Variants of a minibinder against glycine cleavage system H protein

The target was a bacterial glycine cleavage system H protein: MARDPSTLRYAETHEWVDVQEEGGDKFATIGISAFAVEQLNDLVYMDLPEVGRTLEVGEEFGEVESVKAVSPLYSPVAGEVVAVHTDLPDNLDNLNDDAFDFGWILKVKLSADLPETLMDFAAYQKQCSEAG

The starting minibinder had this sequence: SILLSEAELRRIENIDPPSPKVRRSLRAYRAVRRYYLGVSPGDVEQIAQIRERLERAYRKLMRAYREAQEAAARARRARRHV

Here is the predicted structure of the unmutated complex.
Amino acid sequence: MARDPSTLRYAETHEWVDVQEEGGDKFATIGISAFAVEQLNDLVYMDLPEVGRTLEVGEEFGEVESVKAVSPLYSPVAGEVVAVHTDLPDNLDNLNDDAFDFGWILKVKLSADLPETLMDFAAYQKQCSEAG
Amino acid sequence: SILLSEAELRRIENIDPPSPKVRRSLRAYRAVRRYYLGVSPGDVEQIAQIRERLERAYRKLMRAYREAQEAAARARRARRHV
């Protein structure tokens, strides 16, 4: 089943979060929104964290680069990286068509509840429309 | 110089063993270099901005290349140590 953007939580810096429960633990799958992919344009490089790294909310975990710019990737959650999308850096063109399924970047085993500052889809769409 | 020659680029591209990090960094460097060389000479601010971007891509590529060379050297020594 395709991931539904309207059910996700969003950071101001355009990372999306999809929470799953498995065996009593909570996990977050993380990527960047289609809006962010469109704004960056011409993606040429992505830097992924190592599995096992512990992240804090707002911590820079990697970078995504276009021809014109380098943009940090910030963790919207706190926890331990348990998986990274190792094929994604060689298939960045696919983000243009699929930022929410293929476009997953990493999976984090949550150590805390999601920040209250994460937006729902409606609030995020409002931010994007106001940013221009 | 941050504008690598074709001979230098070929040497980096042909690193043995192959390194995914070098391959990806080189691809990004080539894309940024191509854009930089195509920027209109009259747009001084754009040239400066893209030059800075190219410098960053260059540094990232050269770091990946040095790391890959060091890793390859260590692996060769380990195979011959026995």
């Amino acid at each position: 089943m395709a991931r539904d953007p309207s059910t996700l939580r969003y950071a101001e810096t355009h990372e999306w979060v999809d929470v799953q429960e498995e065996g009593g633990d909570k996990f977050a799958t993380i990527g960047i929104s289609a809006f962010a992919v469109e704004q960056l344009n011409d993606l040429v490089y992505m830097d992924l964290p190592e599995v096992g790294r512990t992240l804090e909310v707002g911590e820079e975990f990697g970078e995504v680069e276009s021809v014109k710019a380098v943009s940090p990737l910030y963790s919207p959650v706190a926890g331990e990286v348990v998986a990274v999308h190792t094929d994604l850096p060689d298939n960045l063109d696919n983000l243009n068509d699929d930022a929410f399924d293929f476009g997953w970047i990493l999976k984090v085993k949550l150590s805390a509840d999601l920040p209250e500052t994460l937006m729902d889809f409606a609030a995020y769409q409002k931010q994007c429309s106001e940013a221009g | 110089s941050i504008l690598l020659s074709e001979a230098e680029l070929r040497r980096i591209e042909n690193i043995d063993p192959p390194s995914p990090k070098v391959r990806r960094s080189l691809r990004a460097y080539r894309a940024v270099r191509r854009y930089y060389l195509g920027v209109s000479p009259g747009d001084v601010e754009q040239i400066a901005q893209i030059r800075e971007r190219l410098e960053r891509a260059y540094r990232k590529l050269m770091r990946a290349y040095r790391e890959a060379q060091e890793a390859a050297a260590r692996a060769r020594r380990a195979r011959r140590h026995v």

All the structures and binding effects here were computed rather than measured, and they may be mistaken.

The first variant, with the binder mutations R23->H, V32->I and I50->E, was predicted to lose much of its affinity. In the starting binder, R23 formed a salt bridge with the target's D90, while V32 and I50 rested against the target's V67 and K68. The variant could not be placed reliably on the target, so its new contacts were unknown. Histidine is shorter than arginine and usually uncharged, which may have cost the salt bridge.

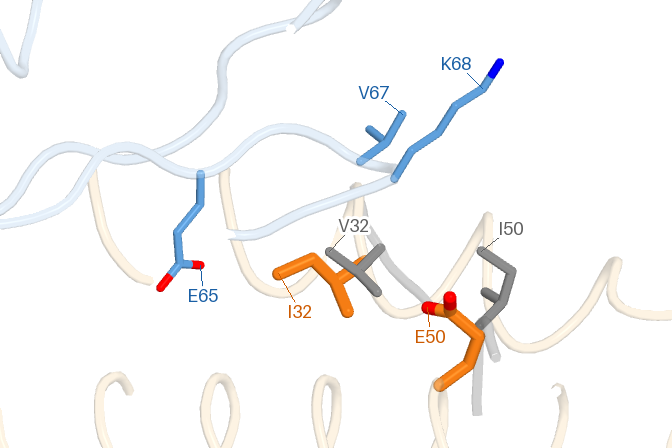
The binder's V32->I and I50->E near the target's E65, V67 and K68, with old side chains in gray, new ones in orange and target residues in blue. Throughout, dashed lines are the polar contacts of just the one model drawn; the description keeps to bonds found in a majority of the models.

With A28->I, Y35->Q and R56->L, the binder was expected to bind far less tightly than the start. A28 had faced the target's V44 and Y45, Y35 had covered its V67 and K68, and R56 had paired with its E63. No clear binding position emerged, perhaps because an aromatic ring and a positive charge were removed together.

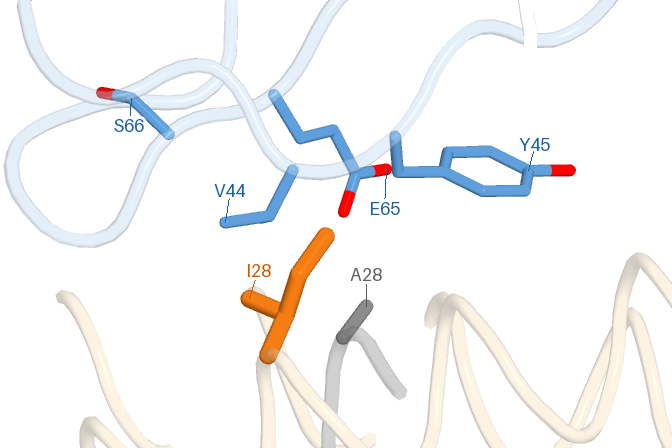
The binder's A28->I beside the target's V44, Y45, E65 and S66.

Next, K21->L, R24->P and R53->L versus the start: predicted binding was far weaker, with no dependable complex. R24 had paired with the target's D90, and R53 had bridged to its E65 and hydrogen bonded to its S66 backbone. Neither replacement can do that chemistry, and proline may also have disturbed the binder's second helix.

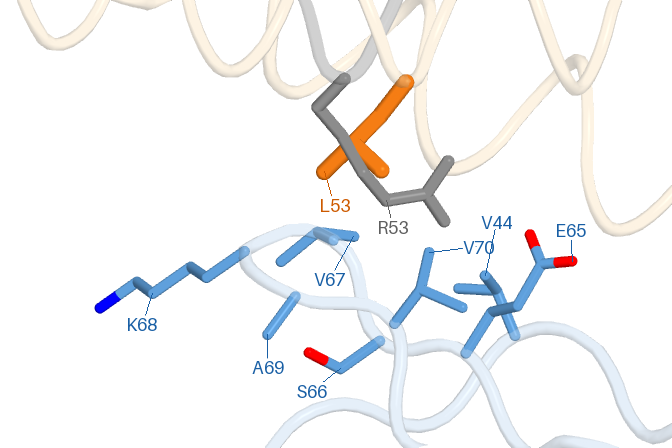
The binder's R53->L with the target's V44 and E65 through V70.

The K21->E, R23->M and Y35->L variant was predicted to fall far below the start in affinity, and its placement was uncertain. Methionine could not reproduce R23's salt bridge to the target's D90, and leucine offered less surface than Y35 to the target's V67 and K68. K21 had only grazed the target's Y45, though a negative charge there may have suited this acidic surface poorly.

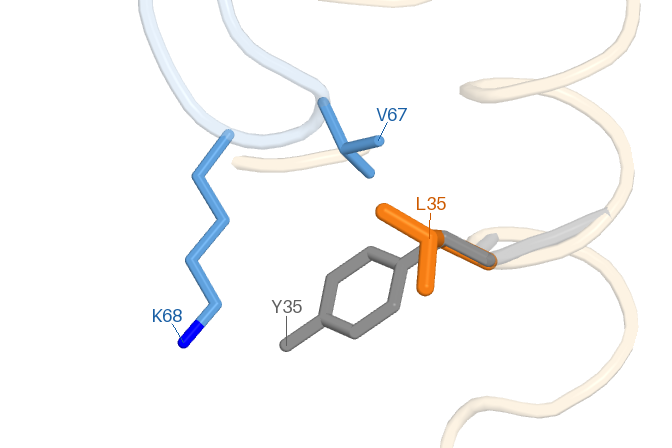
The binder's Y35->L, laid onto the earlier design's pose, beside the target's V67 and K68.

With K21->L, A28->Q and R56->F, binding was expected to be much looser than at the start. There was no trustworthy structure to inspect. Glutamine brought a polar group to where A28 had met the target's V44 and Y45, and phenylalanine lacked the charge that R56 had offered the target's E63. Either could have hurt.

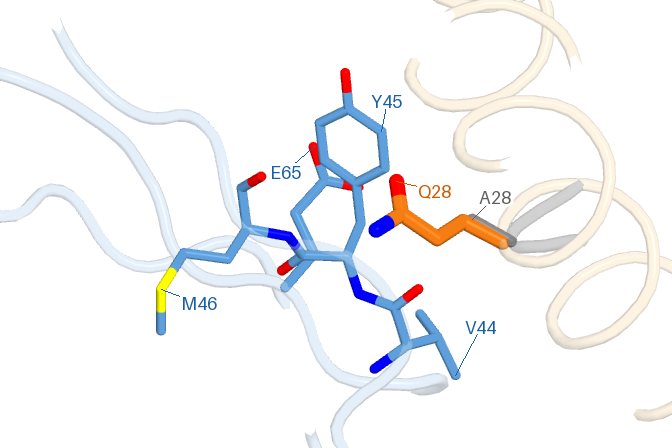
The binder's A28->Q, laid onto the earlier design's pose, with the target's V44, Y45, M46 and E65.

Then came R27->K, R53->L and R56->Y versus the start: modelled binding was far weaker, and the binder found no settled position. The original arginines had reached the target's D90, E65 and E63, respectively. Lysine kept the charge at position 27, so the likelier trouble was the charge lost from the binder's third helix.

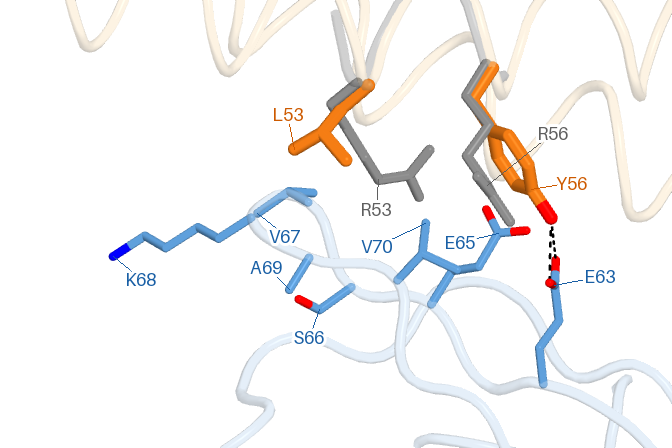
The binder's R53->L and R56->Y facing the target's E63 and E65 through V70.

The R23->K, Y35->S and K60->R variant was computed to give up much of the starting affinity, leaving its contacts unresolved. R23 had paired with the target's D90, and K60 with its E63 and E65, and both replacements stayed positive. Shrinking Y35, which had lain on the target's V67 and K68, was the most drastic change, although the altered shapes of the charged side chains may also have mattered.

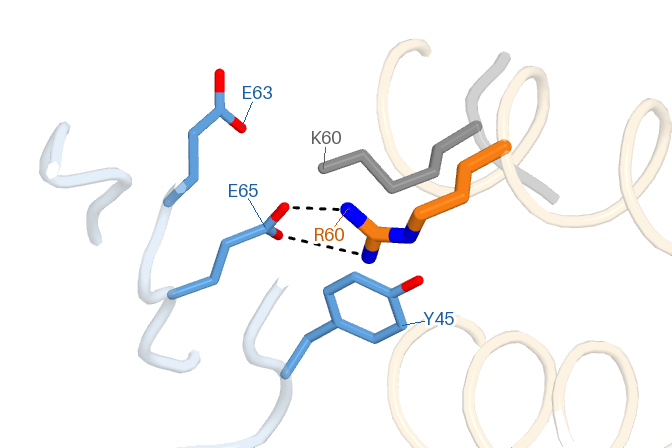
The binder's K60->R near the target's Y45, E63 and E65.

With S25->W and R53->Y, the binder was expected to hold on far less tightly than the start. S25 had only brushed the target's Y45, whereas R53 had engaged its E65, S66 and K68 through V70. No convincing complex formed. Tyrosine could not replace the salt bridge to E65, and tryptophan may have been too bulky for position 25.

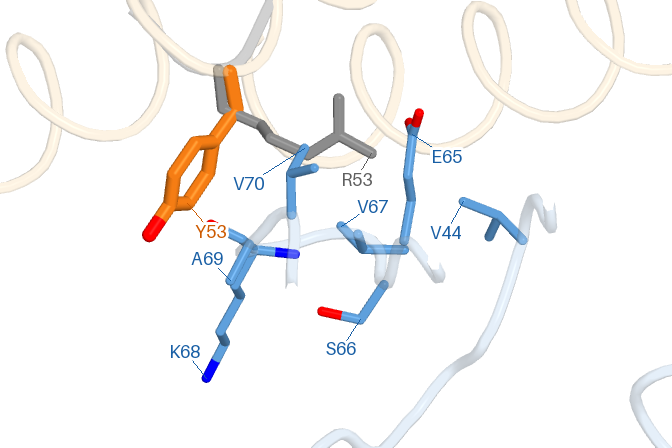
The binder's R53->Y, laid onto the earlier design's pose, with the target's V44 and E65 through V70.

Next, Y35->L, I47->R and E55->R versus the start: predicted binding was far weaker, without a reliable placement. Neither I47 nor E55 had touched the target consistently. That cast suspicion on removing the Y35 ring from the target's V67 and K68, but the new arginines could also have unsettled the binder itself. The start remained the best design so far.

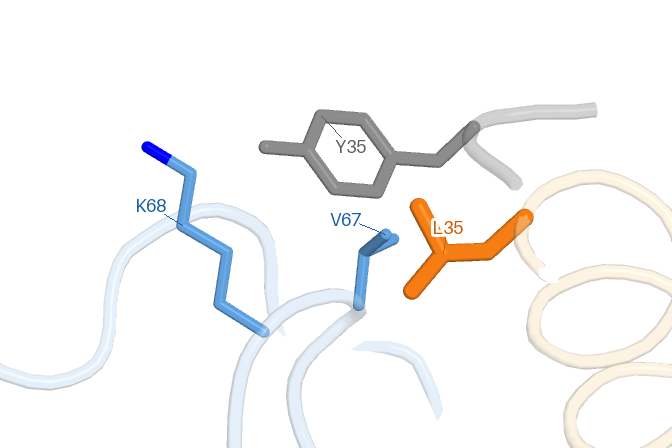
The binder's Y35->L next to the target's V67 and K68.

The A28->L, Q46->E and Q49->F variant was predicted to gain affinity, and it became the best design so far. L28 kept alanine's contacts with the target's V44 and Y45 and also reached its E65. Neither glutamine had made a lasting contact, but now E46 formed a salt bridge with the target's K68, and F49 lay against that same lysine. Lysine has a charged tip on a greasy stem, so an acid and a ring plausibly suited it together. Elsewhere, the binder's R53 left K68 and hydrogen bonded to the target's V67 backbone, and the binder's R24 gained a hydrogen bond to the target's T86 backbone. All three mutations were carried forward, and none could be credited alone.

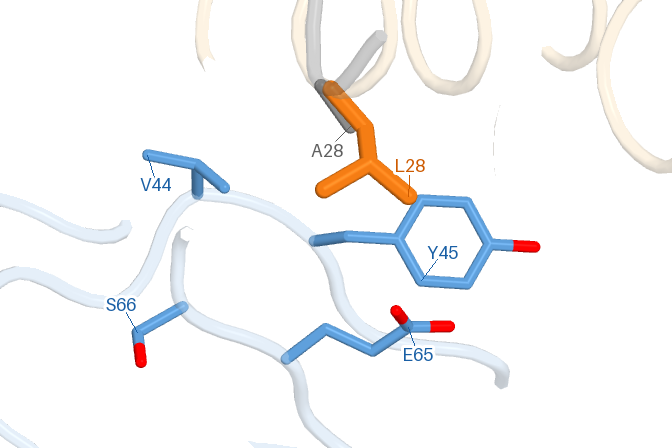
The binder's A28->L among the target's V44, Y45, E65 and S66.

With D16->W, R56->Q and E70->R added to that design, the binder was expected to bind far less tightly, and its position became uncertain. Of the replaced residues, only R56 had steadily engaged the target, bridging to its E63 and E65 and leaning on its V70. Losing that charge was the simplest explanation.

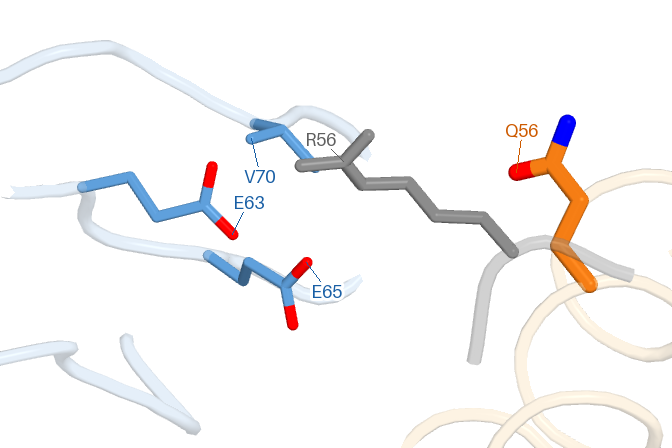
The binder's R56->Q opposite the target's E63, E65 and V70.

Then R23->A and E46->Y versus the best design so far: modelled binding was much weaker. A23 no longer reached the target's D90. Y46 still touched the target's K68, but through packing in place of a salt bridge, and the binder's R24 lost its hydrogen bond to the target's T86 backbone. This suggested that charge pairing mattered at one or both mutated sites.

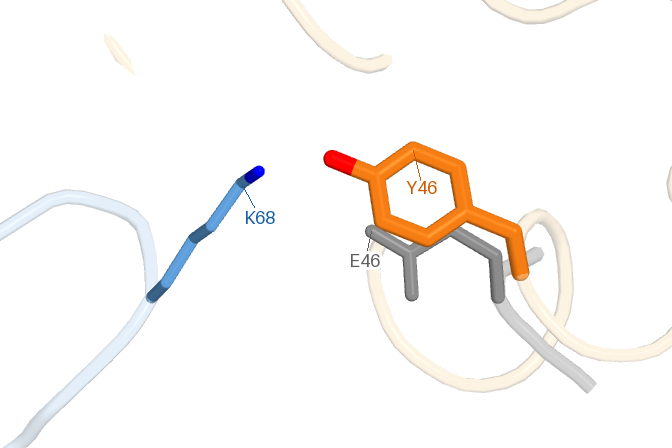
The binder's E46->Y beside the target's K68.

The F49->Q and K60->R variant was predicted to lose a great deal of affinity relative to the best design so far. Q49 gave up phenylalanine's contact with the target's K68, although the binder's Y35 gained a hydrogen bond to that lysine. R60 kept the same target partners as K60, namely Y45, E63 and E65. The contacts therefore pointed toward the missing ring, without clearing the arginine.

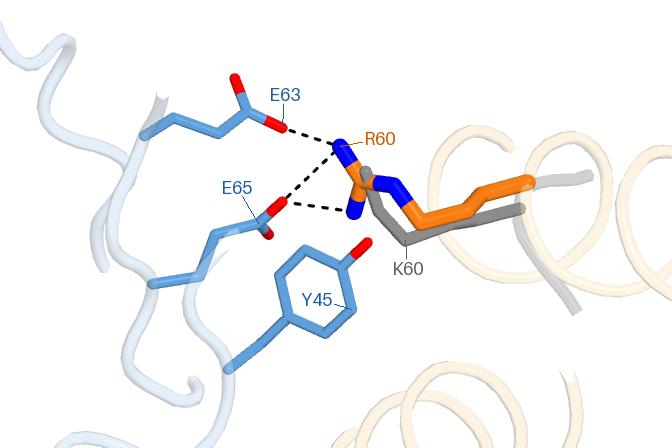
The binder's K60->R with the target's Y45, E63 and E65.

With L28->A and Y35->L, binding was expected to be far looser than in the best design so far, and no reliable complex appeared. L28 had sat against the target's V44, Y45 and E65, and Y35 against its V67 and K68. Smaller side chains probably left these patches less well covered.

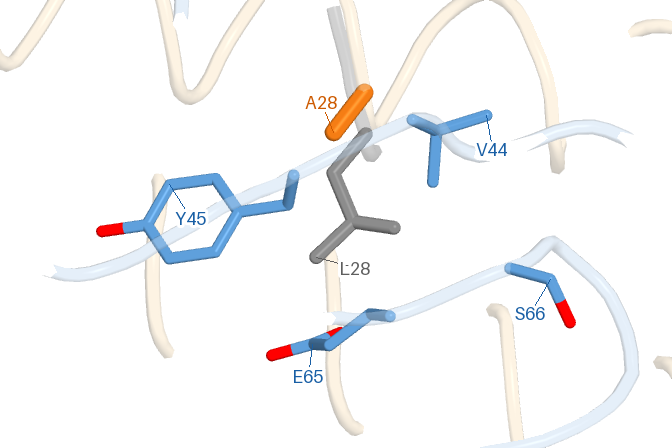
The binder's L28->A near the target's V44, Y45, E65 and S66.

Next, R23->A, S25->W and A31->W versus the best design so far: computed binding was far weaker, with no clear placement. Alanine removed the charge that had paired with the target's D90. S25 had only skimmed the target's Y45, and A31 its V44 and V67, but a light contact need not mean room for tryptophan, and crowding may have contributed.

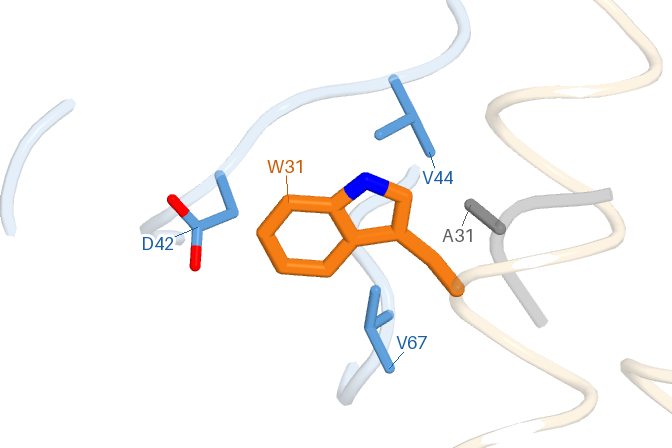
The binder's A31->W beside the target's D42, V44 and V67.

The R24->W and S25->V variant was predicted to gain affinity over the best design so far, and both mutations were kept. Like the arginine, W24 lay against the target's Y45 and P89, but it also reached L48. It traded the salt bridge with the target's D90 for a hydrogen bond and gave up the bond to the T86 backbone. V25 settled against the target's Y45, which serine had hardly met, and the binder's K21 gained a salt bridge to the target's D47. Better burial of this nonpolar patch may have outweighed the lost polar contacts, though neither mutation was tested alone.

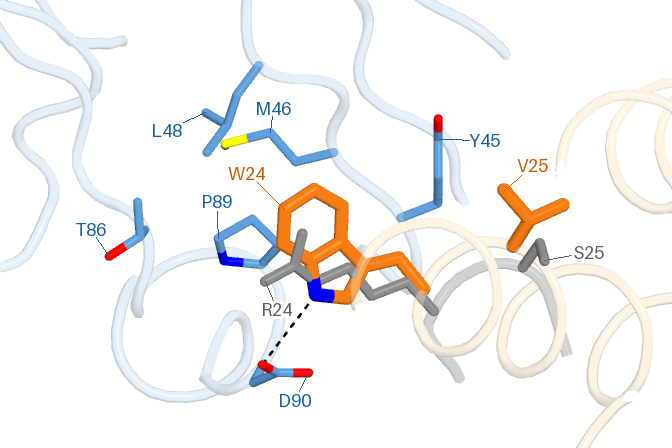
The binder's R24->W and S25->V with the target's Y45, M46, L48, T86, P89 and D90.

The best design overall thus carried R24->W, S25->V, A28->L, Q46->E and Q49->F. Its interface was modelled with confidence, and it was predicted to bind far better than the start. Its sequence was: SILLSEAELRRIENIDPPSPKVRWVLRLYRAVRRYYLGVSPGDVEEIAFIRERLERAYRKLMRAYREAQEAAARARRARRHV

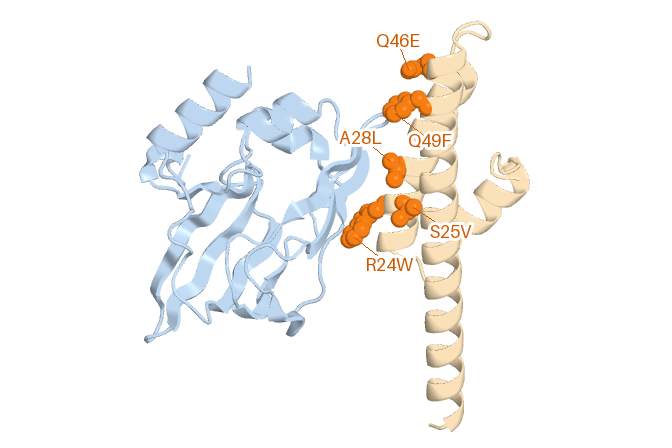
The whole final complex, with the target in pale blue, the binder in pale orange and side chains that differ from the start as orange spheres.

So what did this target want from a binder? On the binder's second helix, the predictions favored nonpolar side chains around the target's Y45: tryptophan at 24, valine at 25 and leucine at 28. Around the target's K68, they favored aromatic rings at binder positions 35 and 49 and an acid at 46. They also favored positive residues opposite the target's acids, with the binder's K21 facing D47, its R23 and R27 facing D90, and its R53, R56 and K60 facing the strand that carried E63 and E65.

The predictions went against variants that removed the charge at binder positions 23, 53 or 56, shrank Y35, or put proline at 24 or tryptophan at 25 or 31. Those mutations always came with others, so each warning was an inference, firmest where several variants agreed.